Engineer: The target is glutaredoxin from a Comamonadaceae bacterium.

Target sequence: MELKIVIYSKSACPQCDSAKMLLKTRSIDFEEIKIDDEAERLAFFQKCGPSVRQMPQVFINDQRVGGLAGLHTSIHGRPARAAFFIATGCLT

Starting binder: SREGRELVKKQVKNFEKSLEQAASMDPEDRRENIRDHLLVMRDIFEEFGMPEEFEEFLRRLLQ

The two are predicted to dock like this:
Amino acid sequence: MELKIVIYSKSACPQCDSAKMLLKTRSIDFEEIKIDDEAERLAFFQKCGPSVRQMPQVFINDQRVGGLAGLHTSIHGRPARAAFFIATGCLT
Amino acid sequence: SREGRELVKKQVKNFEKSLEQAASMDPEDRRENIRDHLLVMRDIFEEFGMPEEFEEFLRRLLQ
């Protein structure tokens, strides 16, 4: 199964740059979608959830994993992500 | 390695820019933003075998 990773970002966003560097360092492909318009970005945040206020926002296989910290946790393969795949039996 | 040290230097520069931008955030958002980025930085330094350098970075940051 191929990983689909999408980073929603904006210009002048150091944490966005750090997130992209984490993936590039591991040679993991990703798509970047920049939202520089403030109104569009606020609408995007509302769709993500009530506490979402900052970029980046990262999606892996269409599931939001959070920002820079969420991405880092996901690619380390340790916490809820690994348990989630095991518990759901998604390999079947 | 020298390549790992260069990548770590780039991440440090991005963190420093993030600190500058965080100054305009509400205090609670600023603290969470900085904490989350520092936790990621710690793990990056450890991944490249540089845990002592992270502690030195922290000492300089907190001066």

All structures and binding effects here are computed and would need testing by experiment.

The first step makes the binder edits H37N and E47T. What happens?

Analyst: The modelled interface deteriorates, so the starting design remains the baseline. On binder helix 2, His37 hydrogen-bonds to target Gln15 and rests against target Leu68, while Glu47 forms a salt bridge with target Arg26. The variant cannot be placed reliably, but its shorter, neutral side chains probably weaken these contacts.

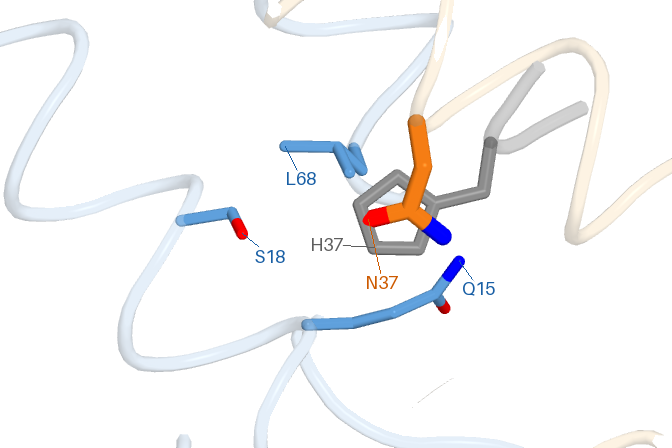
H37N beside target Gln15, Ser18 and Leu68, with the old side chain gray, the new one orange and target residues blue. These views use one predicted model apiece and draw its polar contacts as dashes; only those that persist from model to model count as bonds in the text.

Engineer: What about K17R and S18A, on helix 1?

Analyst: Predicted affinity increases, and this becomes the baseline. Both positions still meet target Pro14, and the arginine adds a salt bridge to target Asp17. The binder also shifts, bringing helix 2 against target Thr88, Leu91 and Thr92. The new charge pair plausibly helps, though neither edit is tested alone.

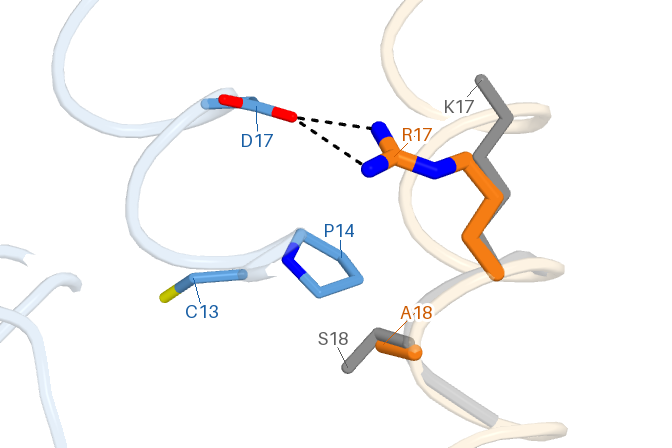
K17R and S18A near target Pro14 and Asp17, with the old binder laid onto the new pose.

Engineer: How do L7Y, V40Q and I44P fare?

Analyst: They are strongly disfavored by the calculation and dropped. In the baseline, binder Leu7 touches target Thr25, Val40 sits against target Leu68, Ala69 and His72, and Ile44 meets target Leu22. No dependable pose emerges. Proline may disrupt helix 2, and polar glutamine may suit the largely nonpolar patch poorly.

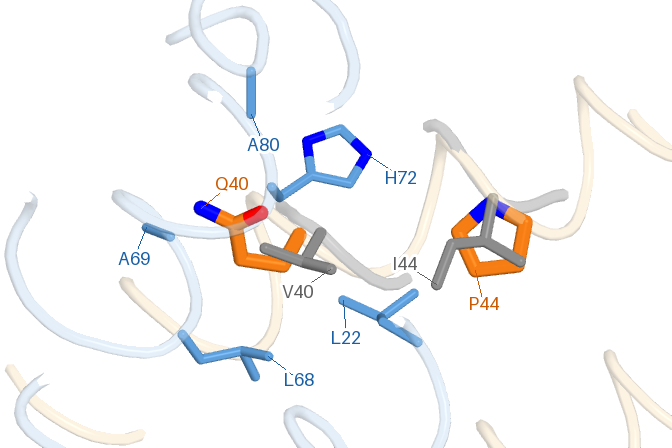
V40Q and I44P laid onto the earlier pose, near target Leu22, Leu68, Ala69 and His72.

Engineer: And D36Q with R42Y, on helix 2?

Analyst: Predicted affinity decreases sharply, so the baseline stands. Binder Asp36 contacts target Ala69, while Arg42 lies against target Phe84 and near target Arg81. Removing a positive charge beside another might seem helpful, so the old contacts do not explain the result, and the new ones are uncertain.

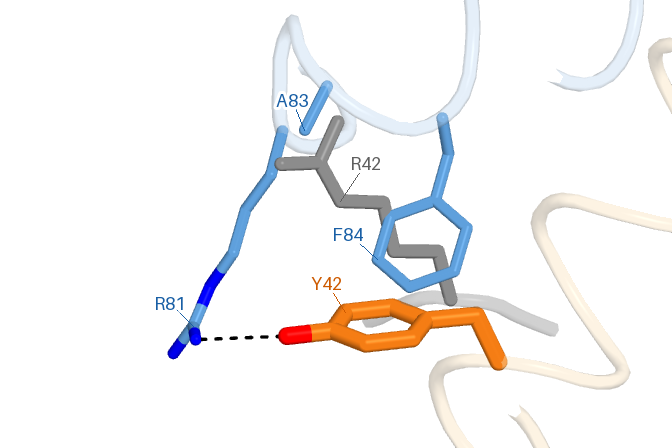
R42Y near target Arg81, Ala83 and Phe84.

Engineer: What comes of K10G and H37D?

Analyst: The pair is predicted to be damaging and is not kept. Binder Lys10 leans on target Met21, and His37 now touches target Gln15 and Leu68 while hydrogen-bonding to target Ser18. The variant's placement is unclear. Glycine removes a side chain and may loosen helix 1, while aspartate probably cannot replace the ring's packing.

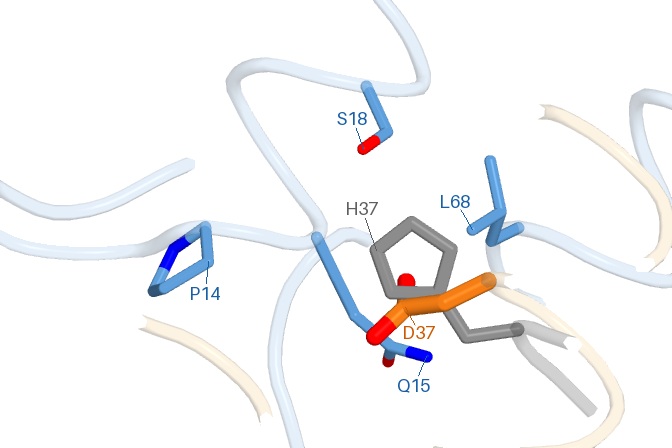
H37D near target Pro14, Gln15, Ser18 and Leu68.

Engineer: The next step combines F15T, L39D and D43Y. How does it compare?

Analyst: It is expected to reduce affinity, leaving the baseline unchanged. In a shifted pose, binder Tyr43 reaches target Leu22, Arg26 and His76, hydrogen-bonding to the arginine. However, binder position 39 loses its packing with target Ala80 and Phe84, position 15 loses a faint contact with target Leu91, and binder Asp29 loses its salt bridge to target Arg53. These losses may outweigh the gains.

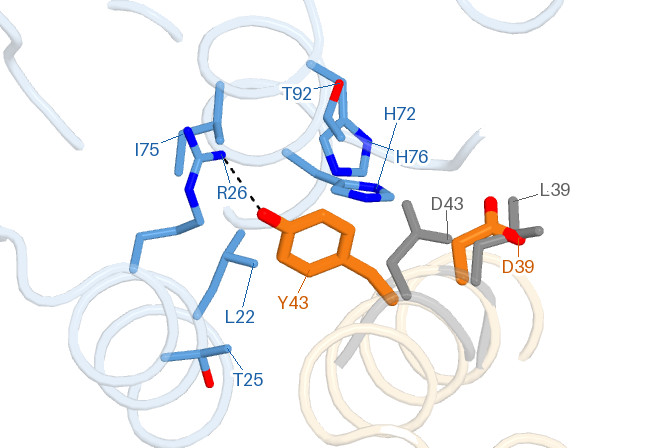
D43Y and L39D near target Leu22, Arg26, His72 and His76, with the old binder laid onto the new pose.

Engineer: What do R17Q, Q21M and F54L do?

Analyst: The modelled interface deteriorates badly, and the set is discarded. No pose is trustworthy, but glutamine cannot keep the salt bridge to target Asp17, and methionine is unlikely to preserve binder Gln21's hydrogen bond to the backbone of target Ala12. Binder Phe54, on helix 3, contacts target Phe84 in the baseline; its share in the outcome is unknown.

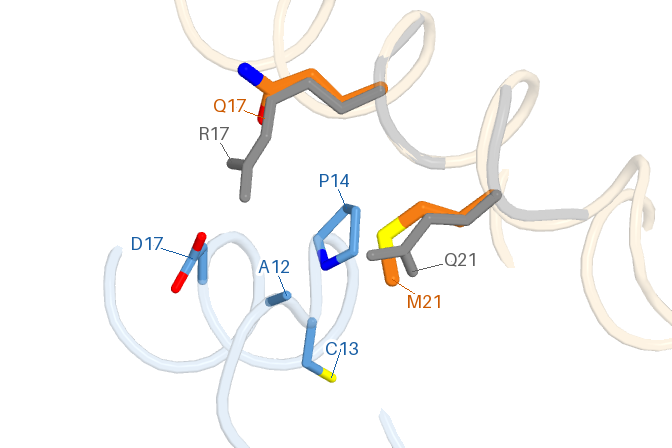
Q21M and R17Q laid onto the earlier pose, near target Ala12, Pro14 and Asp17.

Engineer: And F54L paired with L61Y?

Analyst: That is favored by the calculation and becomes the baseline. These helix 3 positions give up their contacts with target Phe84 and Leu91. As the binder shifts, helix 2 also leaves the target's C-terminal stretch, and binder Gln11 gains a hydrogen bond to the backbone of target Ser18. Any benefit may come from that repositioning, since neither new side chain holds a contact.

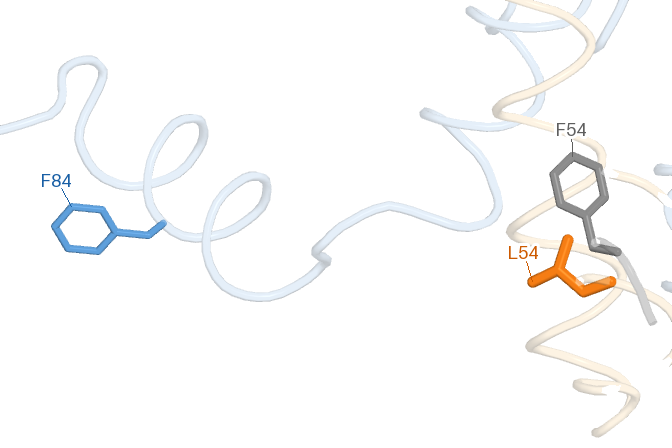
F54L beside target Phe84.

Engineer: How about Q21E and E47Q?

Analyst: Predicted affinity decreases, so neither is carried forward. Binder Glu21 still meets target Pro14 but loses the backbone hydrogen bond to target Ala12. Binder Gln47 only grazes target Arg26, with no salt bridge. Side-chain sizes hardly change, which points to the lost hydrogen-bond donor, the lost charge pair, or both.

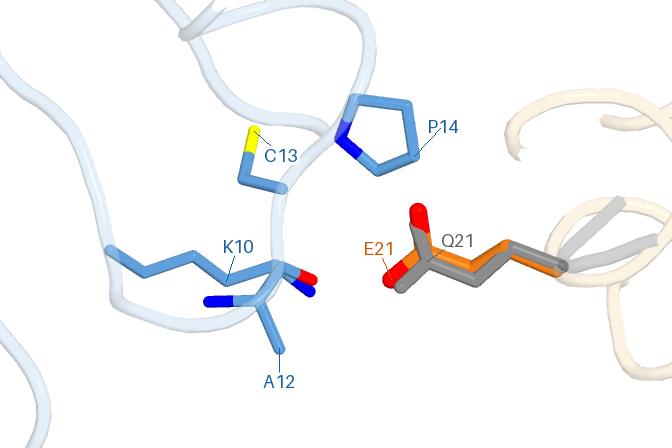
Q21E near target Lys10, Ala12, Cys13 and Pro14.

Engineer: What follows from N33Q and F48A?

Analyst: They are predicted to be tolerated, with essentially no change, and the baseline stays. Binder position 33 trades a hydrogen bond to target Gln15 for simple packing, and position 48 loses a marginal contact with target Thr25. Binder Glu47 gains a hydrogen bond to target His76, perhaps offsetting those losses.

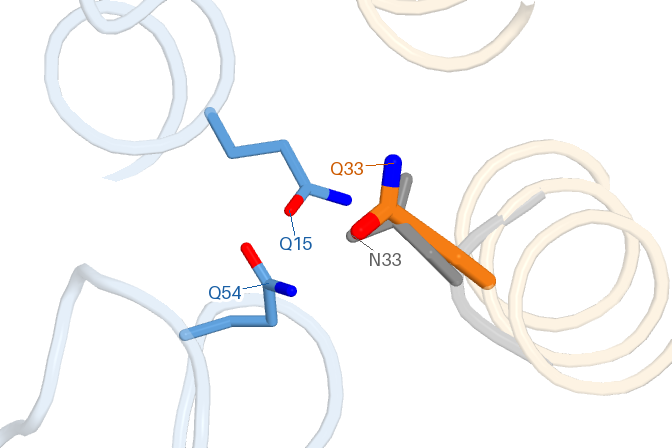
N33Q near target Gln15 and Gln54.

Engineer: What is the effect of K10F, N14D and E47R?

Analyst: They are expected to reduce affinity greatly and are rejected. With no reliable pose, charge repulsion is only a likely explanation. Binder Arg47 replaces the acidic partner of target Arg26, and binder Asp14 puts a negative charge where asparagine brushed target Asp17. Whether binder Phe10 keeps the lysine's contact with target Met21 is unknown.

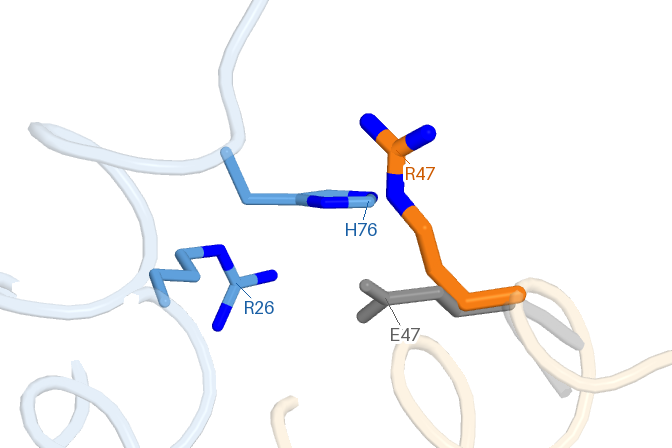
E47R laid onto the earlier pose, near target Arg26 and His76.

Engineer: And N14M, V40S and E47Q?

Analyst: The calculation strongly disfavors them, so the baseline holds. The new contacts are unresolved, but serine offers less nonpolar surface than valine to target Leu68, Ala69 and His72, and glutamine again removes the charge facing target Arg26. Binder Asn14 only skims the target helix from Pro14 to Met21, so methionine's effect is hard to judge.

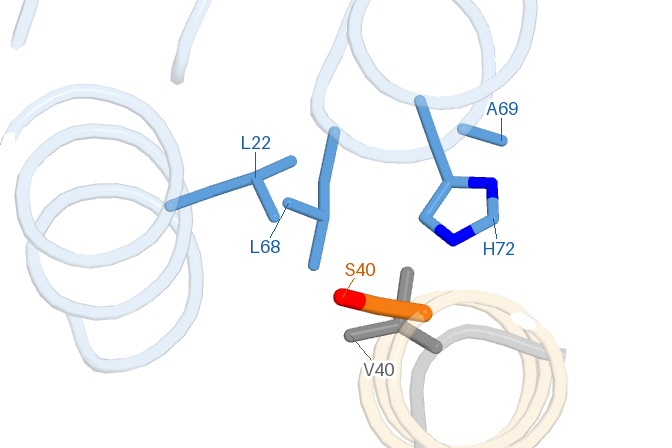
V40S near target Leu22, Leu68, Ala69 and His72.

Engineer: The next step brings L7E, Q11W and E52D. What happens?

Analyst: The modelled interface improves, and all three enter the baseline. Binder Trp11 gives up glutamine's hydrogen bonds to target Ser18, but extends its packing from target Ser18 and Met21 to Leu22 and Leu68. A broad ring plausibly suits this hydrophobic patch. Binder Glu7 adds contact with target Met21 and a hydrogen bond to target Thr25, and binder His37 regains its bond to target Ser18, so credit may be shared. Binder position 52 has no lasting contact either way.

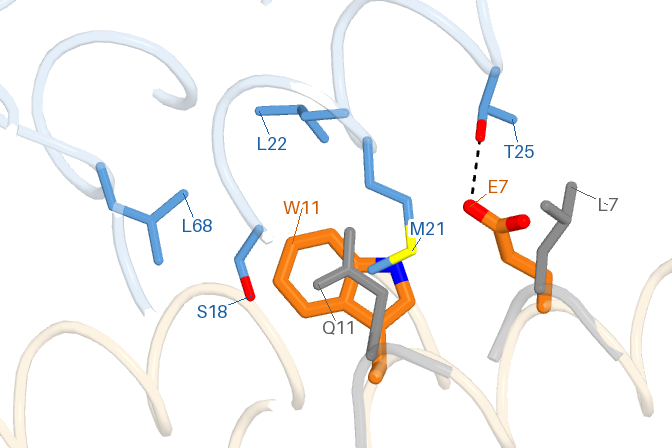
Q11W and L7E near target Ser18, Met21, Leu22, Thr25 and Leu68.

Engineer: Where do R17P, Q21E and E47K lead?

Analyst: They are heavily disfavored by the calculation, and the baseline remains. Binder positions 17 and 47 lose their salt bridges to target Asp17 and Arg26, and binder Glu21 lacks the hydrogen bond to the backbone of target Ala12. The pose shifts, pairing binder Asp43 with target Arg26 but drawing binder Glu7 and Lys10 away from target Thr25 and Met21. Proline probably distorts helix 1, and the new lysine may be repelled by target Arg26.

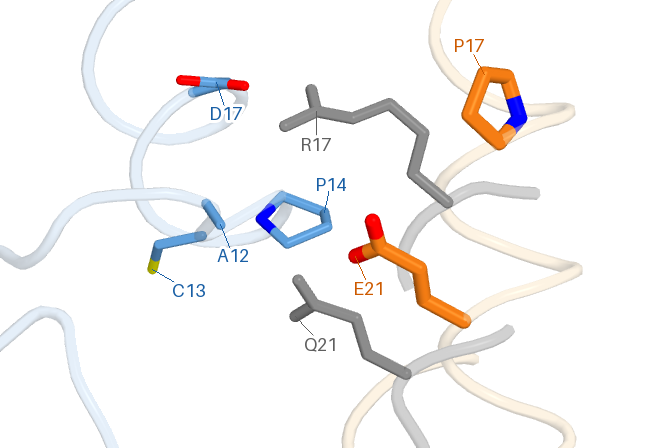
Q21E and R17P near target Ala12, Cys13, Pro14 and Asp17.

Engineer: What about L39I, F48V and Y61L?

Analyst: They are predicted to be advantageous and form the new baseline. None of these positions on helices 2 and 3 steadily touches the target, before or after, and binder Glu7 loses its hold on target Met21 and Thr25. The contacts do not explain the gain.

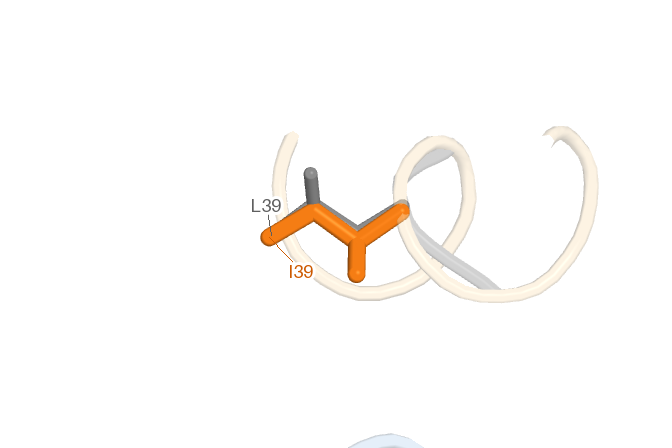
L39I, with no target residue close enough to be drawn.

Engineer: How do E7Q, H37W and V40T compare?

Analyst: Predicted affinity decreases steeply, and they are dropped. Binder Trp37 adds contact with target Pro14 but loses histidine's hydrogen bond to target Ser18, while a backbone hydrogen bond between binder Asn33 and target Gln15 disappears. The bulkier ring may disturb this polar network. Binder Thr40 still meets target Leu68 and His72, though with a more polar surface, and position 7 remains peripheral.

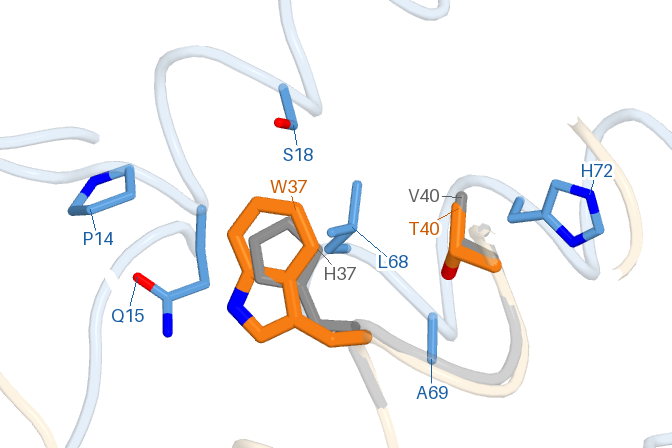
H37W and V40T near target Pro14, Gln15, Ser18, Leu68 and His72, with the old binder laid onto the new pose.

Engineer: And E7D, M25Y and D36L?

Analyst: That combination is predicted to be very damaging, so the baseline is unchanged. Binder Leu36 touches target Leu68 as well as Ala69, but the pose moves: binder Trp11 loses target Leu22 and Leu68, and binder Lys10 loses target Met21. Leucine may compete with tryptophan for that surface. Binder Asp7 only brushes the target, and loop position 25 loses its slight contact with target Gln54.

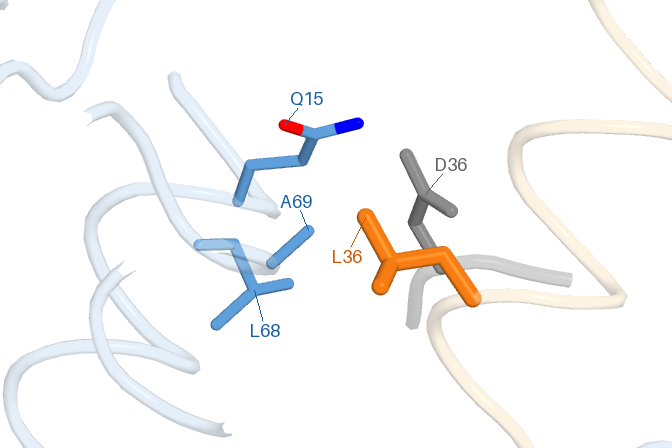
D36L near target Gln15, Leu68 and Ala69, with the old binder laid onto the new pose.

Engineer: What happens with Q21E and H37D?

Analyst: The modelled interface deteriorates severely, and neither edit is kept. Binder Glu21 loses target Ala12 and Pro14. Binder Asp37 hydrogen-bonds to target Gln15 but gives up target Ser18 and Leu68, and in the shifted pose binder Trp11 again leaves both target leucines. The two carboxylates seem poor substitutes for an amide donor and a ring.

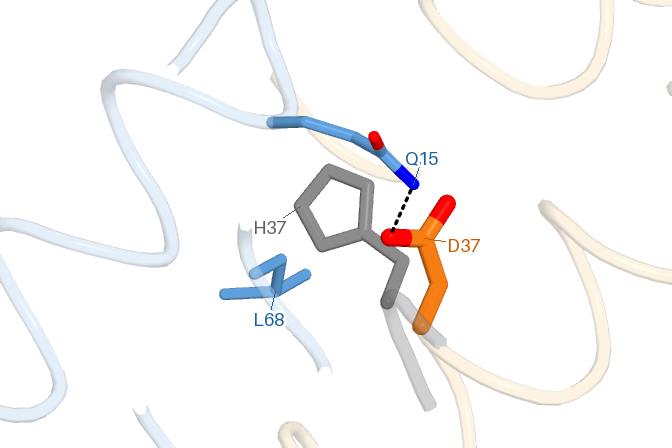
H37D near target Gln15 and Leu68, with the old binder laid onto the new pose.

Engineer: Which design is best overall?

Analyst: The baseline reached with L39I, F48V and Y61L, which the calculation strongly favors over the start and models with confidence. It carries L7E, Q11W, K17R, S18A, L39I, F48V, E52D and F54L, with Leu61 restored.

Final binder: SREGREEVKKWVKNFERALEQAASMDPEDRRENIRDHLIVMRDIFEEVGMPDELEEFLRRLLQ

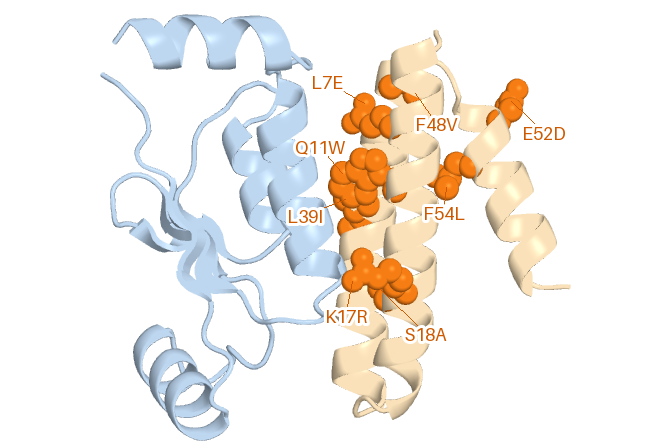
The final complex, with the target pale blue, the binder pale orange and side chains that differ from the start as orange spheres.

Engineer: What does this target want from a binder?

Analyst: The predictions favor a nonpolar centre on helices 1 and 2: a large aromatic at binder position 11 against target Met21, Leu22 and Leu68, and a compact hydrophobe like Val40 against target Leu68 and His72. Around it they favor hydrogen-bonding side chains, with binder Gln21 reaching the backbone of target Ala12 and binder His37 reaching target Ser18. Complementary charges complete the interface, with binder Arg17, Asp29 and Glu47 facing target Asp17, Arg53 and Arg26, respectively.

They disfavor variants with proline or glycine in these helices, acids at binder positions 21 or 37, a bulky ring at 37, polar residues at 40, or no negative charge at 47. Because the edits come in groups, each of these preferences is an inference.